The target is a ribonuclease HI family protein with this sequence: MYKLFTDGGARGNPGPAAIGAFIFDNEDNLAAFDGKYLGEATNNEAEYNALILGLTLANKEGIKEIDCFLDSELVVKQLNGQYLVKQEHLQKLKAEVQDLVFLFEKIAIHHVPREQNKHADRMVNVILDSIQ

The starting binder is a nanobody (VHH) with this sequence: QVQLVESGGGLVQAGGSLRLSCAASGITVSSYPMGWYRQAPGKERELVAGIGTVGGRTYYADSVKGRFTISRDNAKNTVYLQMNSLKPEDTAVYYCAANDGNFGGKKYWGQGTQVTVSS

A model of the two together, with the target as the first chain:
């Protein structure tokens, strides 16, 4: 089972934002990664965009079965249907995620502590530091 | 209860065209990501084309890109697959699928329609 780790963050809410995604195979070898600066975004927008980046990357790599790991408990609960998404622009990002989920044969999402998401977290910080 | 009913399959010569239809009930086709899978004898089912809910975005397998077009008619609650320039390799049972987009969520399948492309 491939594993996707994503993180997105902003300096300010909203503020300058960046996203990162890392994919590991079942032996924890790095299979793919990506990251980018988003411009101005909220923390939640960055988290959704990071997952979209990661799922897009996984699909491009031909991955059909994947577990996704995020350190945002709120976004995980929203995507599992436990919390409502009221803001229109987040509803659009959620719908983009749902469109990507369709492309996978097996897919799950899990919350992890930030300490277990260090590569994606570091990439976000490196990108944001480089813009200043 | 969700039902997806495919139609439009058949026998066609290589180079020909077919249009598959997937009539949906129990869901609104504009609210669910939907797509077409195919399964040839002895092979795994593969995603051929998908249509999302955001901006009408589409996905195509590399093997059909430029030849197949997925679309939806919200008034008829129907999803289509226009298949042009058909090849013998396109011979398969074609299935319509829908999924609620939730992680670990249920995927709904039609009964399938046979497409046979002769050389």
């Amino acid at each position: 089972m491939y594993k996707l780790f994503t993180d997105g963050g902003a300096r300010g809410n909203p503020g300058p934002a960046a996203i990162g995604a890392f994919i590991f195979d079942n032996e924890d070898n790095l299979a793919a990664f990506d990251g980018k600066y988003l411009g101005e975004a909220t923390n939640n927008e960055a988290e959704y965009n990071a997952l979209i980046l990661g799922l897009t990357l996984a699909n491009k790599e031909g991955i059909k079965e994947i577990d996704c790991f995020l350190d945002s408990e709120l976004v995980v609960k929203q995507l599992n249907g436990q919390y409502l998404v009221k803001q229109e622009h987040l509803q659009k990002l959620k719908a983009e995620v749902q469109d990507l989920v369709f492309l996978f044969e097996k897919i799950a999402i899990h919350h992890v502590p930030r300490e277990q998401n260090k590569h994606a977290d570091r990439m976000v910080n490196v990108i944001l530091d480089s813009i200043q | 209860q969700v039902q997806l009913v495919e139609s439009g399959g058949g026998l066609v010569q290589a180079g020909g065209s077919l249009r598959l239809s997937c009539a949906a009930s129990g869901i609104t086709v504009s609210s669910y990501p939907m797509g077409w899978y195919r399964q040839a004898p002895g092979k795994e089912r593969e995603l051929v084309a998908g249509i999302g809910t955001v901006g009408g975005r589409t996905y195509y397998a590399d093997s059909v890109k430029g030849r197949f077009t997925i679309s939806r008619d919200n008034a008829k609650n129907t999803v289509y697959l226009q298949m042009n320039s058909l090849k013998p390799e396109d011979t398969a049972v074609y299935y319509c699928a829908a999924n609620d987009g939730n992680f670990g969520g249920k995927k709904y399948w039609g009964q399938g329609t046979q497409v046979t492309v002769s050389s």

The site centres on a helical stretch of the target from K92 to L103, the loop and strand that follow through I109, and nearby L79. At the start, the binder's T53, V54 and R57 in CDR2 meet target A95, E96 and D99. Binder P33, A97, N99 and K107 gather around target F102, while binder L47 and Y59 rest on target L103. In CDR3, F103 lies in a hydrophobic patch that includes target L79, V97 and I109, and G104 hydrogen-bonds to target I107, backbone to backbone.

Each chain is numbered sequentially, not by an antibody scheme, and all mutations are in the binder. Every structure and binding outcome here is computed rather than measured.

Round 1. What does G to T at position 52, in CDR2, do to the starting design?

Result: The modelled interaction gets much weaker. G52 only grazes target D99, yet with threonine the binder has no reliable predicted placement. A branched side chain may not fit here. The starting design remains the running best.

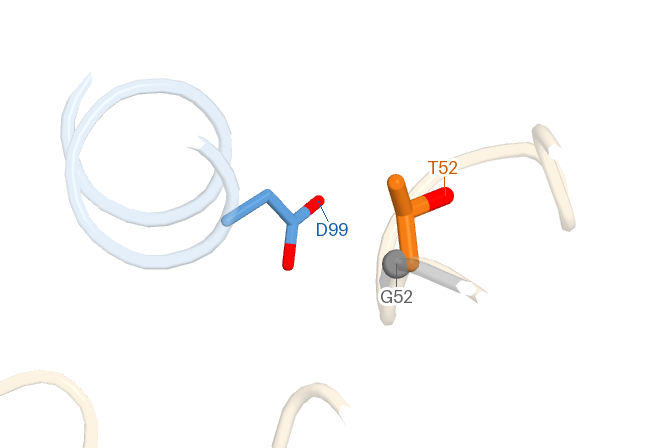
G to T at position 52 beside target D99, with the old side chain gray, the new one orange and target residues blue. The close-ups each come from a single predicted structure, whose polar contacts are dashed; the text counts only contacts that most of the models share.

Round 2. What follows from T to R at position 53 with R to K at position 57, both in CDR2?

Result: The modelled interaction gets stronger. R53 keeps the backbone hydrogen bond to target D99 and replaces threonine's side-chain bond with a salt bridge. Its longer reach also lets it lie against target A95 and Q98 and hydrogen-bond to Q98. K57 gives up arginine's salt bridge to target E96, and binder Y59 gains contact with target L100. Neither mutation is tested alone, and both enter the running best.

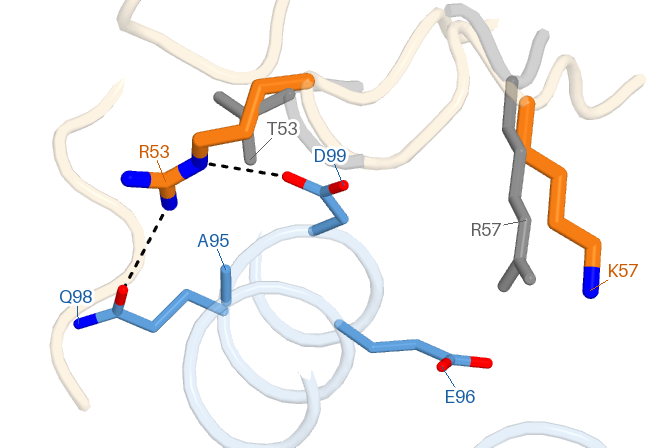
T to R at position 53 and R to K at position 57, with target A95, E96, Q98 and D99.

Round 3. How does the running best respond to G to T at position 55 and K to R at position 57, in CDR2?

Result: Its modelled interaction weakens, so both are dropped. Position 55 makes no lasting target contact either way. R57 regains its salt bridge with target E96, but binder R53 loses its own with target D99. Binder Y59 leaves target L100, and framework Y37 loses a hydrogen bond to the backbone of target F102. Restoring a charge pair need not improve the whole interface.

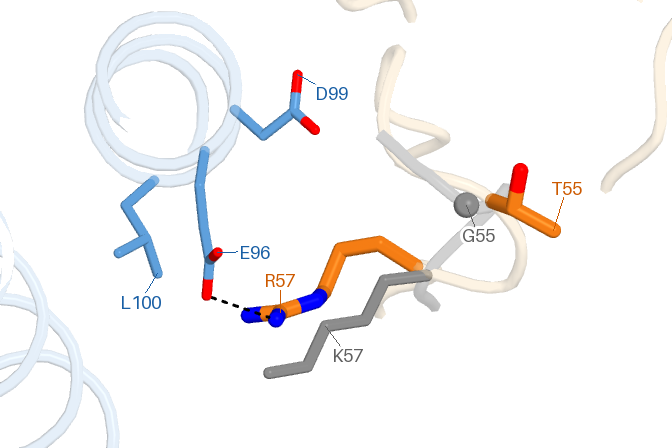
K to R at position 57 and G to T at position 55, with target E96, D99 and L100.

Round 4. What is the effect of P to G at position 33, in CDR1?

Result: A weaker modelled interaction, so proline stays. Its ring rests against target D99 and F102, whereas glycine only skims F102. The binder's Y37 hydrogen bond, R53 salt bridge and V54 contact with target E96 also go. Proline probably supplies both shape and loop rigidity.

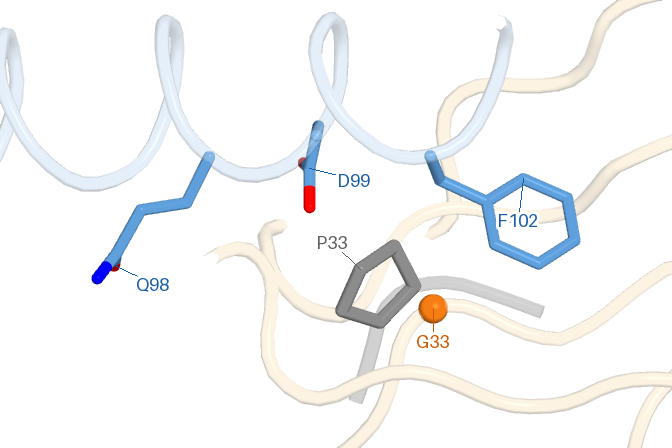
P to G at position 33, with target Q98, D99 and F102.

Round 5. What happens with K to R at position 107, in CDR3?

Result: The modelled interaction is essentially unchanged, and K107 stays. Both residues lie against target F102 and hydrogen-bond to the backbone of target F102 and F104. Either long, positive side chain seems to suit the carbonyls at this helix end.

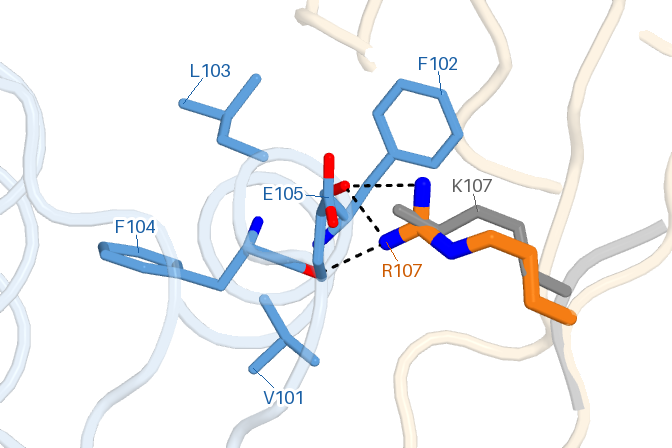
K to R at position 107, with target V101 through E105.

Round 6. How does Y to T at position 59, in CDR2, fare?

Result: It weakens the modelled interaction and is not kept. Tyrosine spans target L100 and L103, but threonine reaches only L103. The broad ring likely covers these leucines better.

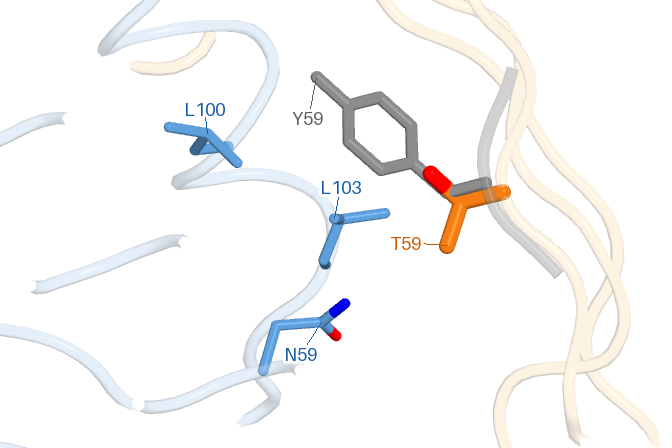
Y to T at position 59, with target N59, L100 and L103.

Round 7. What comes of G to F at position 50, in CDR2, with D to S at position 100, in CDR3?

Result: The modelled interaction gets weaker, and neither is kept. G50 hardly meets target F102, while F50 presses against target D99 and F102. However, binder P33, V54 and Y59 lose contact with target D99, E96 and L100, respectively. Binder position 100 only brushes target Q98 before and after. The new ring may crowd its neighbours, but either mutation could be responsible.

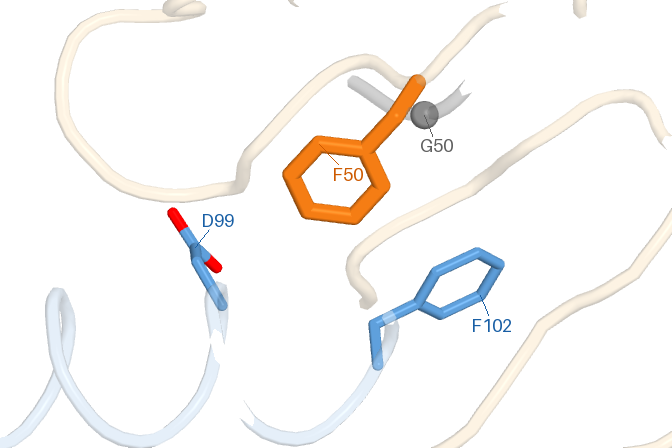
G to F at position 50, with target D99 and F102.

Round 8. What does P to T at position 33 do?

Result: The modelled interaction becomes weaker, so P33 remains. Threonine keeps the contacts with target D99 and F102 and adds a hydrogen bond to D99, while binder L47 gains contact with F102. Yet binder V54 loses its backbone bond to that aspartate, Y37 loses its hydrogen bond, and Y59 leaves target L100. As with glycine, replacing proline seems to unsettle the surrounding contacts.

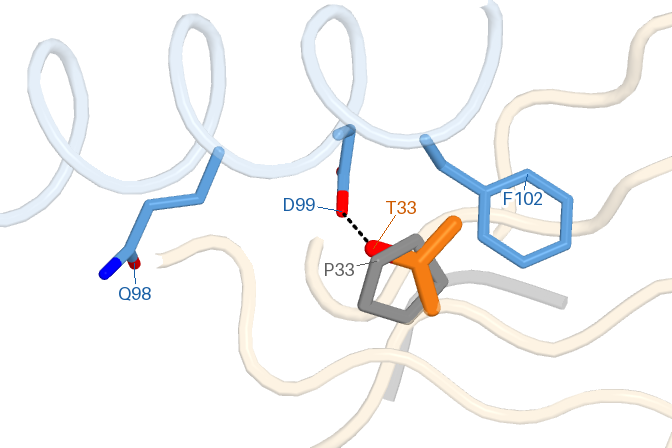
P to T at position 33, with target Q98, D99 and F102.

Round 9. What is the outcome of G to A at position 101, in CDR3?

Result: A much weaker modelled interaction, and glycine stays. G101 lightly touches target Q98 and V101, but adding just a methyl group leaves no dependable model of the complex. The loop may need glycine's small size or its unusual backbone angles.

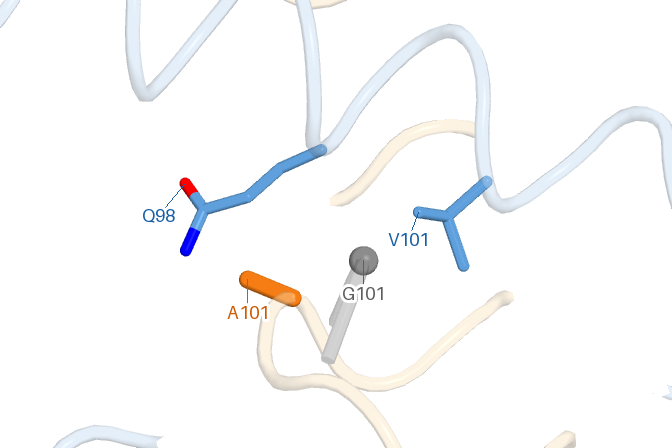
G to A at position 101, with target Q98 and V101.

Round 10. How about G to W at position 101?

Result: The modelled interaction weakens sharply, and the mutation is discarded. Tryptophan offers a large surface where glycine skims target Q98 and V101, but the prediction settles on no clear binding position. This fits a lack of room or backbone freedom.

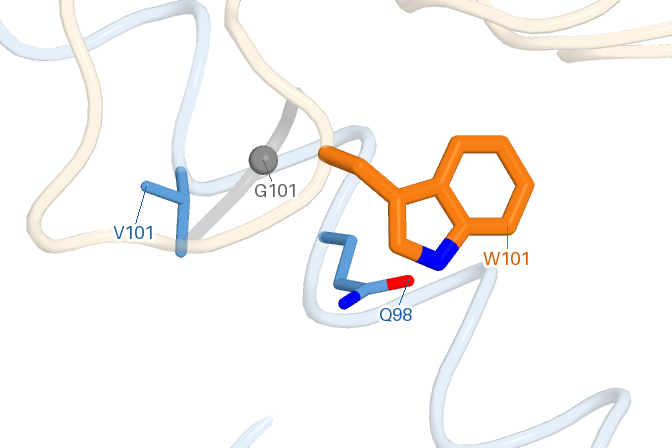
G to W at position 101, laid onto the earlier design's pose, with target Q98 and V101.

Round 11. What if P to G at position 33 is paired with D to S at position 100?

Result: The modelled interaction gets much weaker, and both are dropped. G33 trades proline's packing for a faint touch on target F102, and S100 loses the slight contact with target Q98. Binder R53 loses its salt bridge, and V54 loses its contact with target E96 and backbone bond to target D99. The decline exceeds that of round 4, suggesting that binder D100 matters despite its scant contact, perhaps by shaping CDR3.

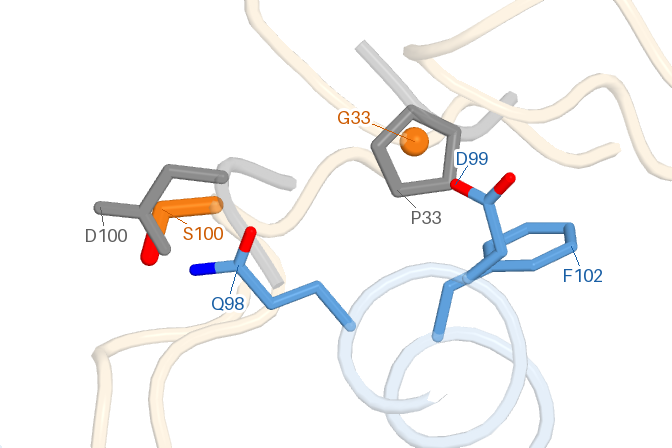
P to G at position 33 and D to S at position 100, with target Q98, D99 and F102.

Round 12. What if P to G at position 33 is paired with G to F at position 50?

Result: The modelled interaction holds about level, and the running best stands. G33 only grazes target D99 and F102, but F50 now covers both, along with target L103. Binder L47 and Y59 lose contact with target L103 and L100, respectively, and Y37 loses its hydrogen bond. Since G33 alone is a setback, the phenyl ring plausibly fills in for the missing proline.

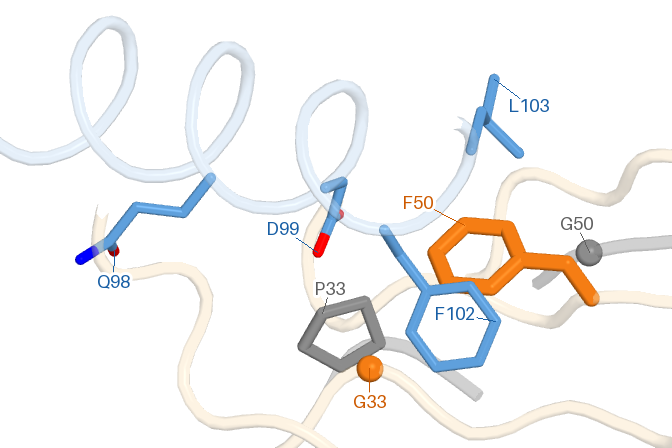
P to G at position 33 and G to F at position 50, with target Q98, D99, F102 and L103.

Round 13. In CDR3, what do G to T at position 104 and K to D at position 107 do together?

Result: They greatly weaken the modelled interaction and are rejected. Beforehand, G104 pairs with the backbone of target I107, and K107 bonds to the backbone of target F102 and F104. Afterwards, the binder cannot be placed reliably. Threonine may distort the pairing, and aspartate cannot donate side-chain hydrogen bonds to carbonyls, but their separate effects are unknown.

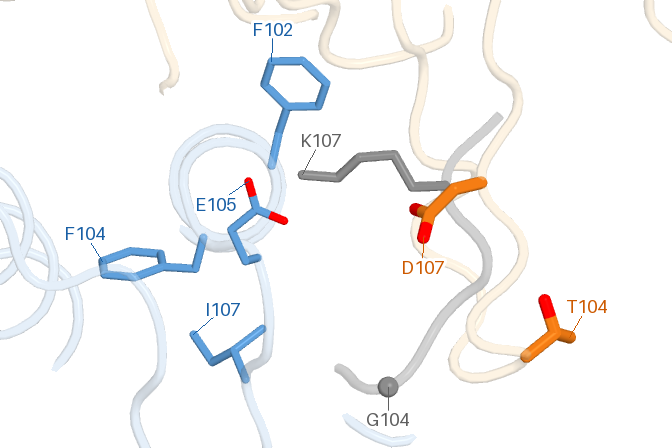
K to D at position 107 and G to T at position 104, laid onto the earlier design's pose, with target F102, F104, E105 and I107.

Round 14. What happens with G to L at position 101?

Result: The modelled interaction is far weaker, so G101 stays. Glycine's light contact with target Q98 and V101 again gives way to an uncertain placement. Small, aromatic and aliphatic replacements fare alike, which points to a need for glycine itself.

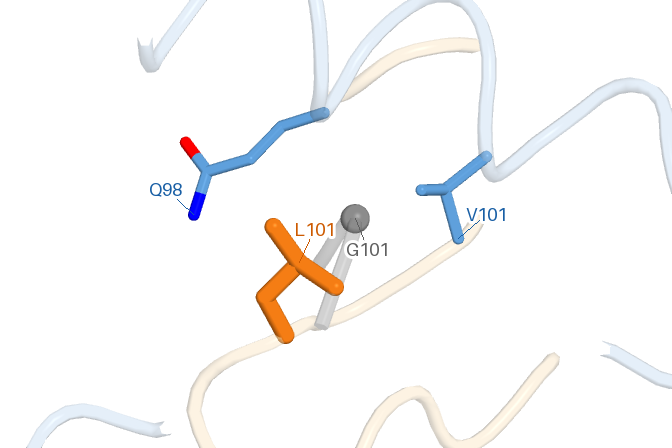
G to L at position 101, laid onto the earlier design's pose, with target Q98 and V101.

Round 15. How does N to K at position 102, in CDR3, affect the design?

Result: It makes the modelled interaction weaker, and N102 is retained. Asparagine hydrogen-bonds to target Q98, whereas lysine merely brushes target V101. The binder's Y37 hydrogen bond and Y59 contact with target L100 also disappear. A short, neutral amide may fit here better than a long, charged chain.

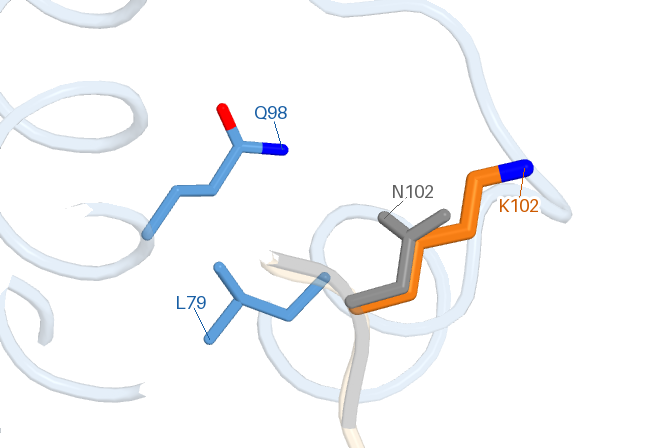
N to K at position 102, with target L79 and Q98.

Round 16. What follows from K to F at position 57, in CDR2, with K to Q at position 107, in CDR3?

Result: The modelled interaction gets much weaker, and neither is kept. Unlike lysine, F57 lies against target D99, L100 and L103. But Q107 loses the bonds to the backbone of target F102 and F104 and scarcely meets F102. Binder Y37 and N102 lose their hydrogen bonds, and Y59 leaves target L100. A need for positive charge at 107 would fit rounds 5 and 13, though F57 may share the blame.

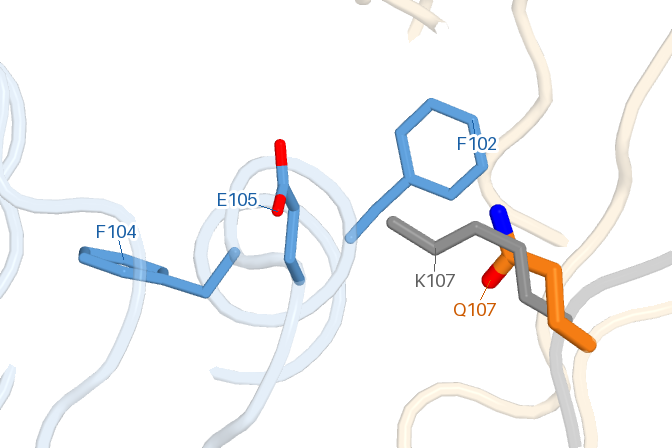
K to Q at position 107, with target F102, F104 and E105.

Round 17. What comes of N to G at position 99 with K to E at position 106, both in CDR3?

Result: The modelled interaction strengthens, and both join the running best. G99 gives up most of asparagine's contact with target F102, and position 106 has no lasting target contact either way. Binder G101 gains a backbone hydrogen bond to target Q98, and binder F103 exchanges target V101 for K94 and Q98. The binder's R53 salt bridge and N102 hydrogen bond are lost, so neither appears essential. CDR3 may settle into a better fit, but the mutated residues' own contacts do not explain the gain.

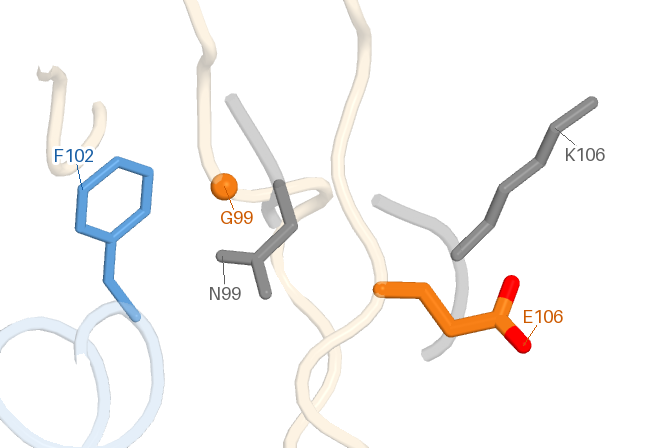
N to G at position 99 and K to E at position 106, with target F102.

Round 18. What does F to M at position 103, in CDR3, do?

Result: The modelled interaction gets stronger, and M103 is kept. Both side chains contact target L79, K94, V97, Q98 and I109, so the contacts alone give no reason. Flexible methionine may follow this surface more closely than a rigid ring.

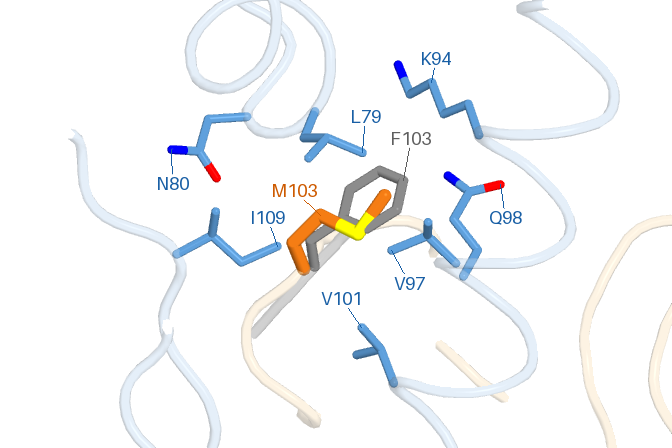
F to M at position 103, with target L79, N80, K94, V97, Q98, V101 and I109.

The best design overall carries R53, K57, G99, M103 and E106, and its modelled interaction is much stronger than that of the starting design. Its sequence is: QVQLVESGGGLVQAGGSLRLSCAASGITVSSYPMGWYRQAPGKERELVAGIGRVGGKTYYADSVKGRFTISRDNAKNTVYLQMNSLKPEDTAVYYCAAGDGNMGGEKYWGQGTQVTVSS

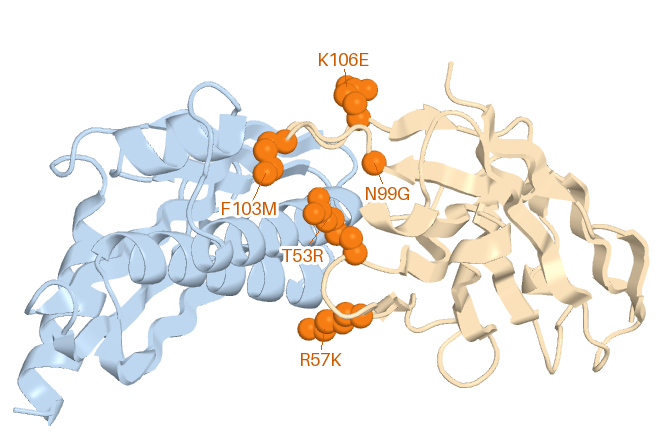
The whole final complex, with the target pale blue, the binder pale orange and side chains that differ from the start as orange spheres.

Against this target, the predictions favor a CDR3 that places a hydrophobic side chain at position 103, methionine over phenylalanine, among target L79, V97 and I109. On either side, binder G101 and G104 make backbone hydrogen bonds to target Q98 and I107. Position 107 appears to need lysine or arginine for the backbone of target F102 and F104. Binder G99 and E106 are favored as a pair.

Along the helix, the predictions favor enclosing target F102 with binder P33, Y37 and A97, and covering target L100 and L103 with the binder's aromatic Y59, helped by L47 at L103. Binder R53 and V54 hold target D99 through backbone hydrogen bonds, with R53 favored together with K57.

The predictions argue against any side chain at binder position 101, threonine at 52 or 59, lysine at 102, and replacing P33 without compensation. With less certainty, they also disfavor losing binder D100, G104 or the positive charge at 107. At this site, new contacts often come at the expense of existing ones, and glycines that hardly touch the target can be the least tolerant of change.